The chemical problem at this site is that a binder has to cover exposed aromatic side chains while also accommodating the acidic and basic residues around them, which are costly to take out of water without a partner. The target is an S1-like domain-containing RNA-binding protein from Cecembia sp., possibly just one domain of it. Every structure and every conclusion about binding here is computed, not measured.

Target: MKELGRLNSLLINRFTANGAYLALHEGGEILLPKSYLSGKEKEGEEIEVFVYTDSEDRPVAVTQRPMALLDEFAVLEAKEITKFGAFLDWGLPKDLFVPQAEMRKTMEVGKKYLVRICKDHKTERLIGVSKYEDFLIKDTQGFEEGQEISILIFEETDLGFKALIEDNFEGLLYKNEIFQPV

Starting minibinder, 91 residues: MADDISVVIVIKDPDDPDKALGYIFRLKNGERLYASADGGSPLQPISKDNADDLLSYLRAYGIRLTVDEFEVDSEDAREQAEALLAELRSR

A model of the two together, with the target as the first chain:
């Protein structure tokens, strides 16, 4: 579905005891659970929602925003760990699942890890992928001296810090080259 | 009954139906416990939502992992579930 993992403005078709059913762009409906409704919404009104799946893999709409959308990176805290995968807090009631096969290394509860939000085509769910190297542009041609860039520091190493540059490039900041105020 | 187990879920190797990889226990009070079969993850709590999410994922990947669910609805089932839980707890 086109709405999955994105912010959407969807038409309210009808209300039920369970919440509001919203119109999907290519047909069908999705539930916005009653707990997200103020009671002032009206049929025919559009509402801003994020679309993902519940713990039973059913599509669901929410009015909350996750820390990252589909195809974005985030540094997220691991909340629960199993041999089969980890559950990371991304700001929604259902944690983001990272399958074991998508991990770079074993995760630990309370530590933070860089993940990309991806669609798992077999289950049609959003998952985290910690094997981020396959998504990086390895050639940094196109950056110029003095250019203002965005960075996300995601890992401390023995020599410094790894950073995601402009959401696409990996860089390394060396500890011995970092000025500290005195 | 000391442990109040309602369901035992066994996650198995699809190539070896006698080889468990992990366990999820559903307690009658609604709590879930998880342990790996190899001892890498000792018996620990897991939230209902994350346990359900994991099982839904694993069932969709059934060719790679098998999930068997056993209701604890007899004296024999209860004795087996309690023995398994006690063993996992002792690790």
């Amino acid at each position: 579905m086109k709405e999955l993992g994105r912010l959407n403005s969807l038409l309210i078709n009808r209300f039920t005891a369970n919440g509001a059913y919203l119109a999907l762009h290519e047909g069908g409906e999705i539930l916005l659970p009653k707990s997200y409704l103020s009671g002032k919404e009206k049929e025919g009104e559009e509402i801003e929602v994020f679309v993902y799946t519940d713990s039973e893999d059913r599509p669901v709409a929410v009015t909350q925003r996750p820390m990252a959308l589909l195809d974005e990176f985030a540094v997220l805290e691991a909340k629960e760990i199993t041999k089969f995968g980890a559950f990371l807090d991304w700001g929604l009631p259902k944690d983001l699942f990272v399958p074991q096969a998508e991990m770079r290394k074993t995760m630990e509860v309370g530590k933070k890890y860089l993940v990309r939000i991806c669609k798992d085509h077999k289950t049609e769910r959003l998952i985290g992928v910690s094997k981020y190297e396959d998504f990086l542009i390895k050639d940094t041609q196109g950056f110029e001296e003095g250019q203002e860039i965005s960075i996300l520091i995601f890992e401390e190493t023995d020599l410094g810090f790894k950073a995601l540059i402009e959401d696409n490039f990996e860089g390394l900041l060396y500890k011995n080259e970092i000025f500290q105020p005195v | 009954m000391a442990d109040d187990i309602s369901v035992v879920i066994v996650i198995k190797d699809p190539d070896d139906p006698d080889k468990a990889l992990g366990y999820i226990f559903r307690l009658k009070n609604g709590e879930r416990l998880y342990a790996s079969a190899d001892g890498g993850s000792p018996l620990q709590p897991i939230s209902k939502d994350n346990a359900d999410d994991l099982l839904s994922y694993l069932r969709a990947y059934g060719i790679r992992l098998t999930v068997d669910e056993f209701e604890v609805d007899s004296e024999d089932a209860r004795e087996q579930a309690e023995a398994l839980l006690a063993e996992l707890r002792s690790r």

In the starting model, the binder's first helix lies across target F84, F87 and F97, with the binder's strands and loops reaching the neighbouring stretch from E80 to F84. Each trial mutates the best binder so far, which I call the template, and is compared with it.

Consider L21V/L58S first. Relative to the template, predicted affinity is greatly lowered. Binder L21, on the second strand, and L58, on the helix, both rest against target F84. Valine shortens one side chain and serine makes the other small and polar, so a plausible cost is poorer cover for that ring. The variant has no reliable bound model in which to check this.

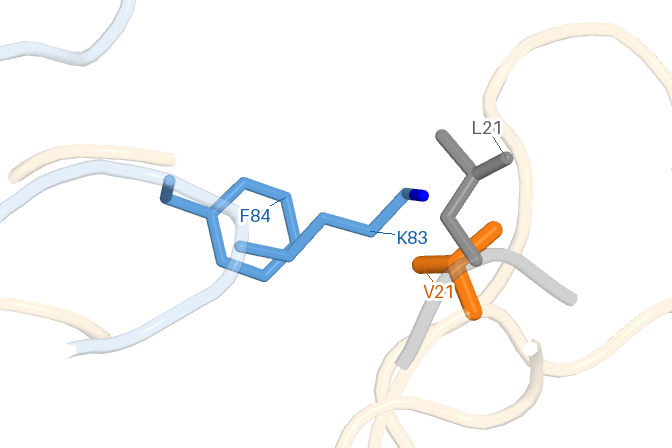
L21V near target K83 and F84, with the old side chain gray, the new one orange and target residues blue. Here and below, any dashes link polar atoms that lie close in one sampled model; a bond that most other predictions lack is treated as absent in the text.

The I46V/N50I variant is predicted to bind far less strongly. Binder I46 sits in a loop against target E80, while N50, on the helix, hydrogen bonds to target E80 and D95 and touches F87. An isoleucine side chain cannot donate hydrogen bonds, which may leave those carboxylates poorly satisfied. The prediction does not settle on a placement, though, and the shorter valine could contribute too.

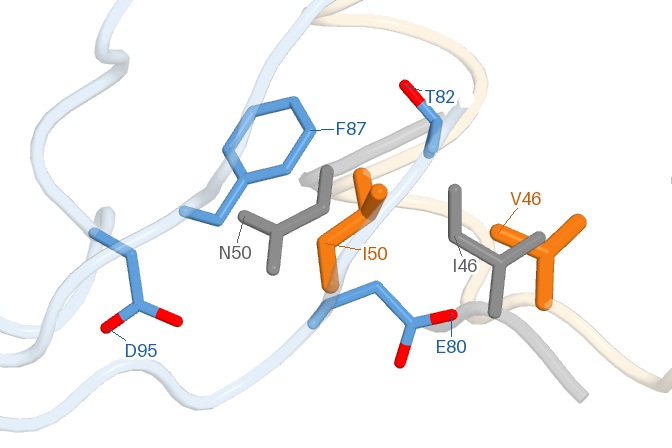
N50I and I46V beside target E80, T82, F87 and D95.

Y34K/S56M/L58Y on the binder: predicted binding is sharply down. In the template, Y34 on the third strand lies against target T82 and hydrogen bonds to the backbone of K83, and helix residue S56 hydrogen bonds to target D57. The mutations remove both hydroxyls and put a larger ring where L58 meets target F84. With no trustworthy docked structure, I cannot apportion the loss.

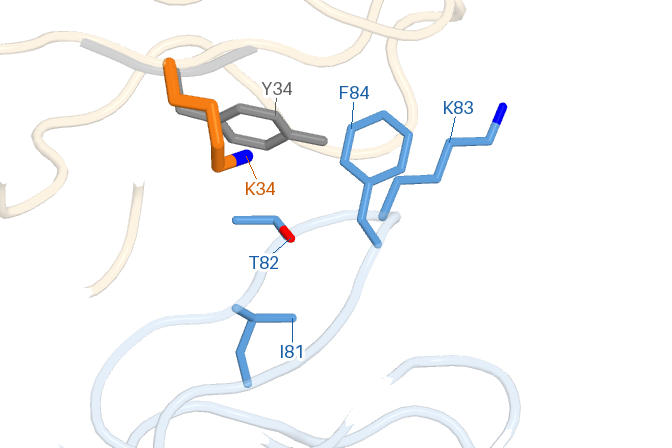
Y34K, with the variant laid onto the earlier design's pose, near target I81, T82, K83 and F84.

Against this target, L21M/S47G is predicted to be about as good a binder as the template, which stays. Methionine keeps the hydrophobic contact that L21 makes with target F84. Binder loop residue 47 hydrogen bonds to target E80 through its backbone, so glycine can do the same job.

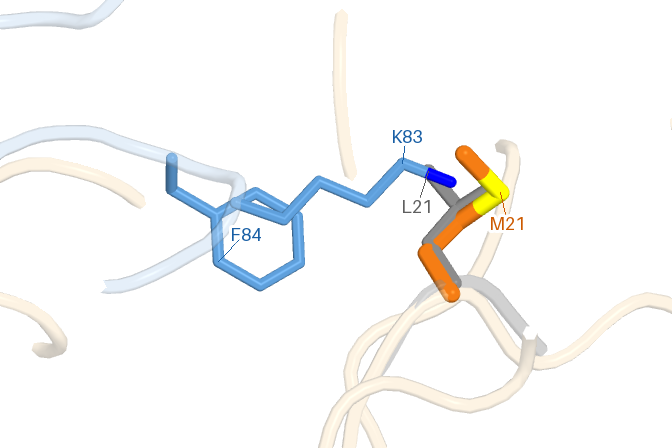
L21M next to target K83 and F84.

Consider D52Y/L54V/L58K. Computed affinity falls far below the template's. All three sit on the helix, where D52 only grazes target S55, but L54 nestles among target T82, F84, F87 and F97. Valine has less reach and suits a helix less well, while lysine at 58 would bring a charge up to target F84. Either could spoil the hydrophobic centre, although the complex is too uncertain to show new contacts.

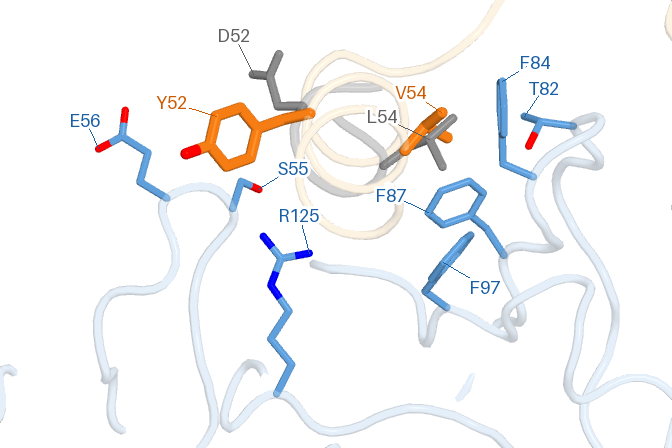
L54V and D52Y, with target residues including S55, T82, F84, F87 and F97.

The L21I/D49E/L58M variant is expected to bind much less strongly. Binder M58 still meets target F84, but I21 hardly reaches it, and I11 loses that contact while I63 gains it. At the start of the helix, E49 lacks the backbone hydrogen bond that D49 makes to target S55. Binder Y34 also loses its bond to target K83, though S56 gains one to target R125. My reading is that even conservative swaps, taken together, can disturb the fit around the ring.

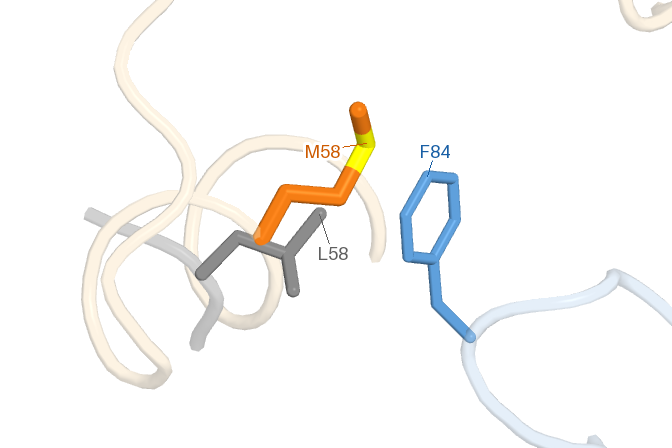
L58M against target F84.

G22W/D53Q/A60E on the binder: expected binding is down by a wide margin. Binder D53, on the helix, forms salt bridges with target K94 and R125, which neutral glutamine cannot reproduce. G22, on the second strand, only skims target F84, and tryptophan may be too large for that space. Binder A60 is marginal to target K122 and T123. No dependable complex emerges, so both lost charge and crowding remain conjectures.

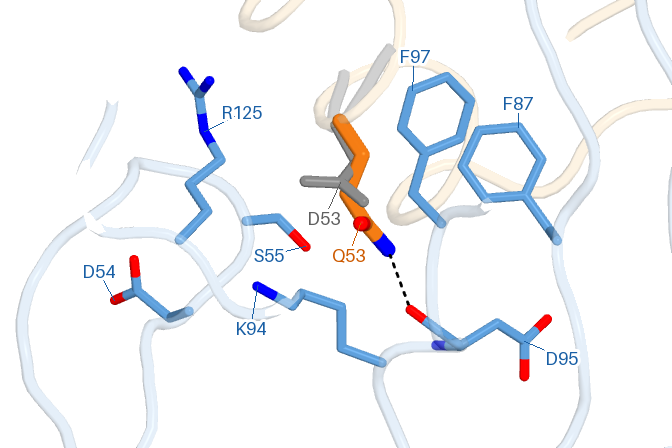
D53Q among target residues including S55, F87, K94 and R125.

For this target, L54W/L58F/A60Y is modelled as a far worse binder than the template. The two helix leucines already fit against the target's phenylalanines, and larger, stiffer rings may not fit the same space. A60Y adds more bulk near target K122 and T123. The binding geometry is unresolved, but extra hydrophobic surface is evidently not enough here.

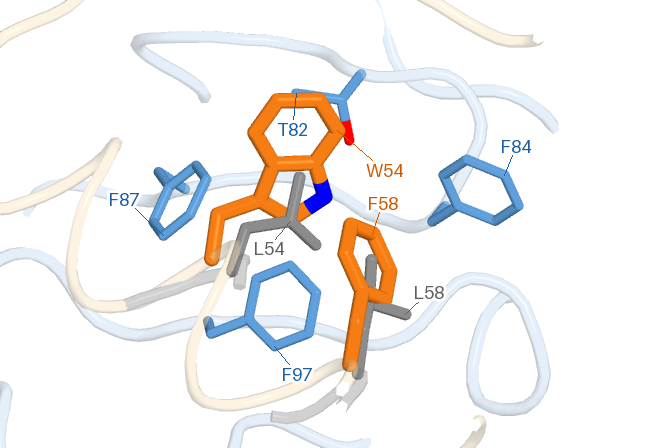
L54W and L58F facing target T82, F84, F87 and F97.

Consider L21F/D53N/Y57E. Predicted affinity is again greatly lowered. Asparagine keeps the size of binder D53 but removes the charge that pairs with target K94 and R125. Glutamate replaces the helix ring, Y57, that lies against target F97, P99 and R125, and phenylalanine enlarges position 21 beside target F84. Any of these could matter, and the model cannot place the variant with confidence.

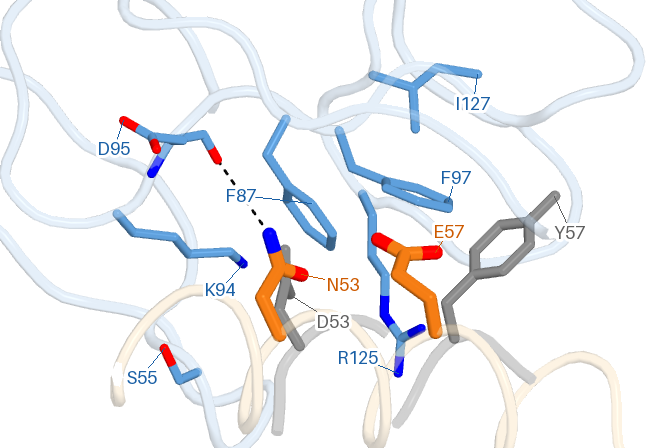
D53N and Y57E near target residues including F87, K94, F97 and R125.

The G22A/Y61R variant is predicted to bind more strongly, and it becomes the template. Alanine's methyl group turns a glancing approach to target F84 into real packing, suggesting a small gap there. On the helix, Y61 hydrogen bonds to target D120 and touches K122 and T123. Arginine instead forms a salt bridge with D120, though it also lies against the like-charged K122. Either mutation could account for the gain.

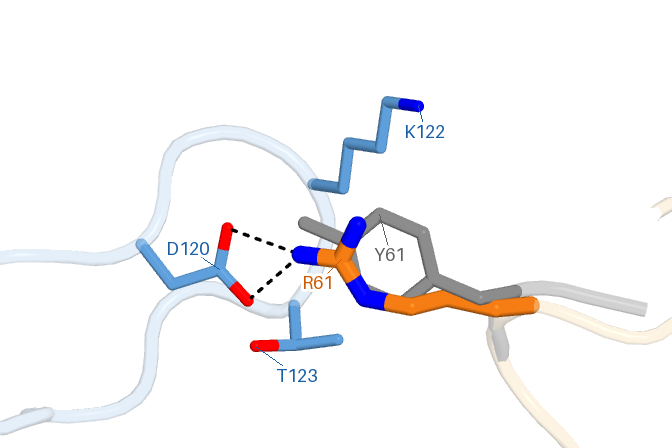
Y61R beside target D120, K122 and T123.

S56F/R64G/F70Y on the binder: predicted binding is up, and all three are carried forward. Position 56 trades its hydrogen bond to target D57 for a ring lying against target D57, T123 and R125. Aromatic faces pair well with arginine, making this the likeliest source of the gain, since binder positions 64 (loop) and 70 (fourth strand) have no consistent target contact before or after. Indirect effects remain possible. Binder D49 now meets target S55 with its side chain, and D53 loses both its backbone bond to target R125 and its unfavourable closeness to target D57.

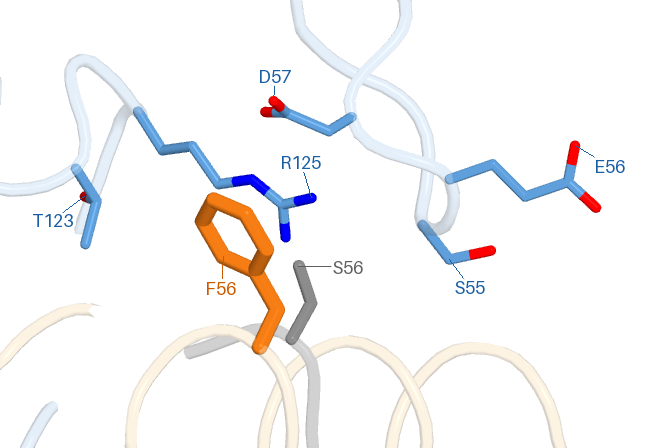
S56F with target S55, E56, D57, T123 and R125.

Regarding the target, I11V/L21V/Y57W is expected to be as good a binder as the template, and is not adopted. Both strand valines still touch target F84, and V21 also reaches target K83. Tryptophan keeps the tyrosine's contacts with target F97 and P99 and extends to D120 and T123, with no net benefit. L21V is tolerated in this setting, which points toward L58S as the trouble in the first trial, although the template has since changed.

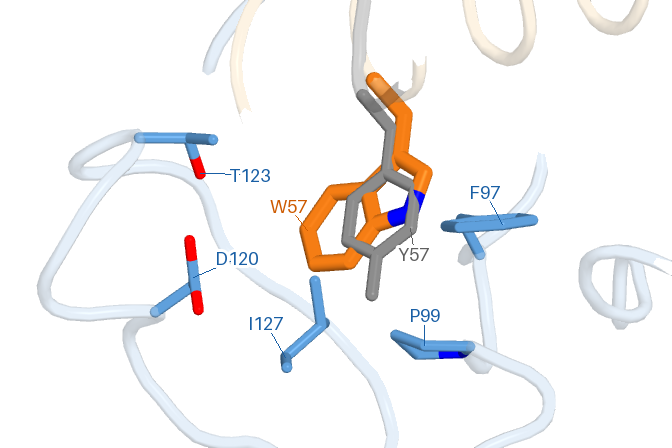
Y57W near target F97, P99, D120, T123 and I127.

Consider A60E/R61A/L65V. Relative to the template, computed affinity is raised, so this variant takes over. By now binder R61 only brushes target K122, and its salt bridge to target D120 is absent from the model. Alanine sits against K122 without bringing a positive charge, while E60 adds a negative one at the fringe of target K122 and T123. Better local electrostatics is a reasonable guess, but no new salt bridge appears and loop residue V65 has less contact with target F84 than L65 does. The contacts do not fully explain this result.

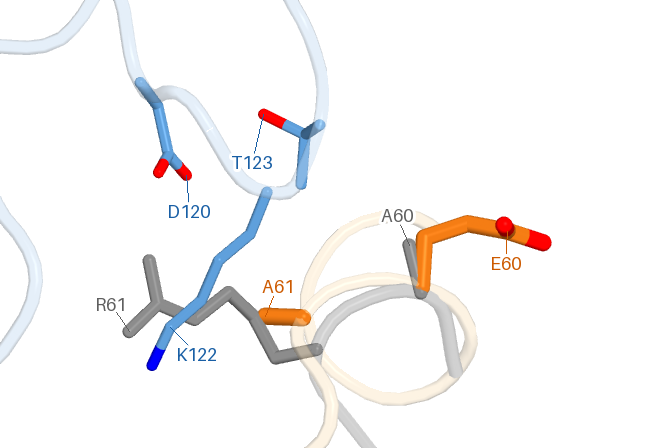
R61A and A60E beside target D120, K122 and T123.

The D49W/F56Y variant is predicted to bind less strongly. Binder Y56 keeps the phenylalanine's contacts and adds a hydrogen bond to target D57. W49, however, gives up the aspartate's hydrogen bond and packing with target S55 and lies against target P93 and K94 instead, while binder D53 also loses touch with S55. I suspect the loss around S55, though neither mutation is tested alone.

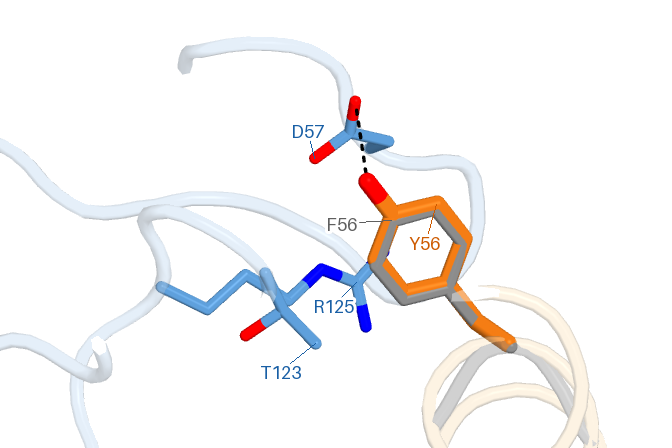
F56Y with target D57, T123 and R125.

Y34R/D38V/S41E on the binder: modelled binding is down. Binder R34 forms a salt bridge with target E80 and hydrogen bonds to the backbone of target I81 in place of K83. Binder E41 now bonds to that K83 backbone and touches T82, and K48 pairs with target E56. In exchange, V38 forfeits the loop's salt bridge to target K83, S47 loses its backbone bond to target E80, and L54 comes away from target T82. The new polar contacts apparently do not repay the ones they displace.

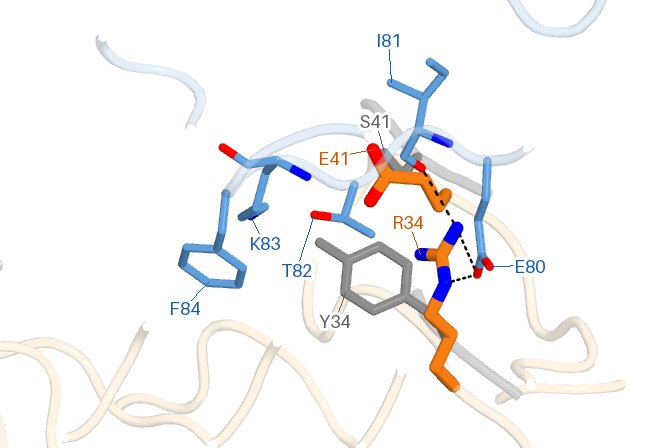
Y34R and S41E along target residues E80 to F84.

Against the target, F56A/V72D is predicted to be a worse binder than the template. Alanine loses the ring's contacts with target D57, T123 and R125, whereas binder loop position 72 stays clear of the target. Binder D53 and A61 also lose contact with target S55 and K122 respectively, and E60 ends up near the like-charged target D57. This supports a real role for the ring at 56, though V72D could act through the fold.

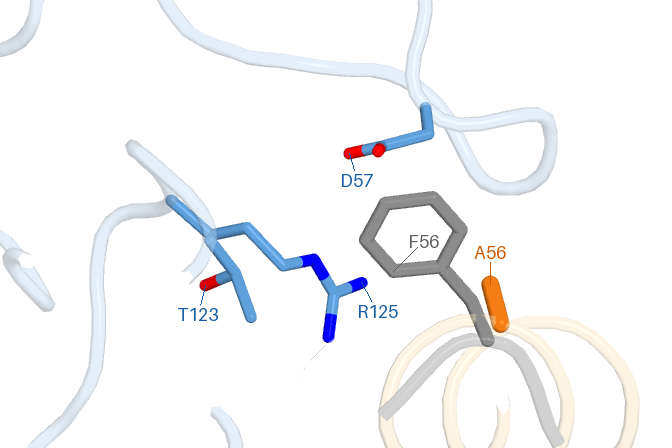
F56A near target D57, T123 and R125.

Consider D53E/E60K/A61E. Predicted affinity is neither raised nor lowered, so the template stands. Binder E53 keeps the salt bridges to target K94 and R125, and its packing shifts toward target F97 and R125, suggesting that charge matters more here than exact length. Binder K60 touches target T123, E61 has no lasting contact, and I63 takes over the contact with target K122. The even result argues against a simple charge rule at 60 and 61.

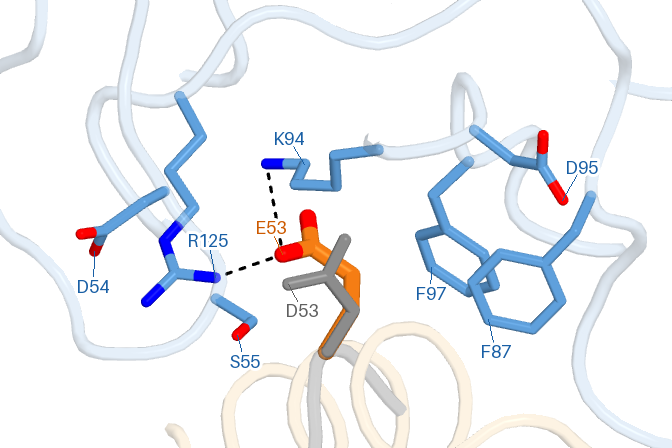
D53E among target residues including F87, K94, F97 and R125.

The best design overall is the one from the A60E/R61A/L65V trial. Relative to the start it carries G22A/S56F/A60E/Y61A/R64G/L65V/F70Y, and it is predicted to bind far better, with a confidently modelled interface.

Final binder: MADDISVVIVIKDPDDPDKALAYIFRLKNGERLYASADGGSPLQPISKDNADDLLFYLREAGIGVTVDEYEVDSEDAREQAEALLAELRSR

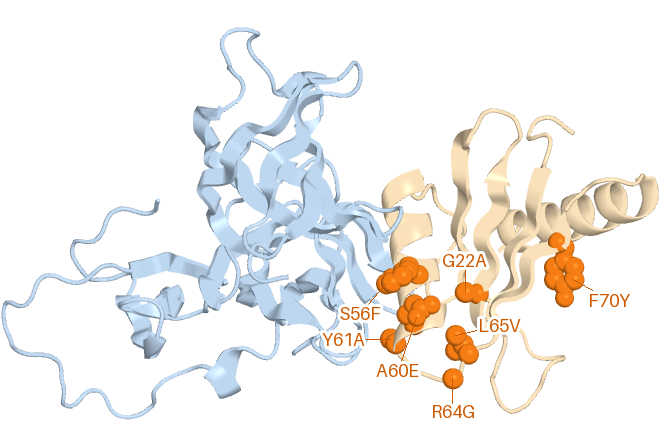
The whole final complex, with the target pale blue, the binder pale orange and side chains that differ from the start as orange spheres.

The predictions favor a closely fitted hydrophobic centre. Binder L54 lies among the target's phenylalanines, while I11, L21, A22 and L58 surround target F84. Keep the leucines at 54 and 58, since every variant that changes either fares far worse, albeit always alongside other mutations. Position 21 accepts methionine or valine in suitable company, and 22 appears to suit a small side chain. Aromatic rings are favored at binder 56, against target T123 and R125, and at 57, against target F97 and P99.

Around that centre, the models prefer an acid at binder 53 for target K94 and R125, and asparagine at 50 for target E80 and D95. They also favor retaining binder D49 for target S55, and Y34 and D38 for target K83. Positions 60 and 61 are more permissive. Avoid forcing large rings or charges into the centre, neutralizing position 53, shrinking 56, or adding peripheral contacts at the expense of the existing polar network.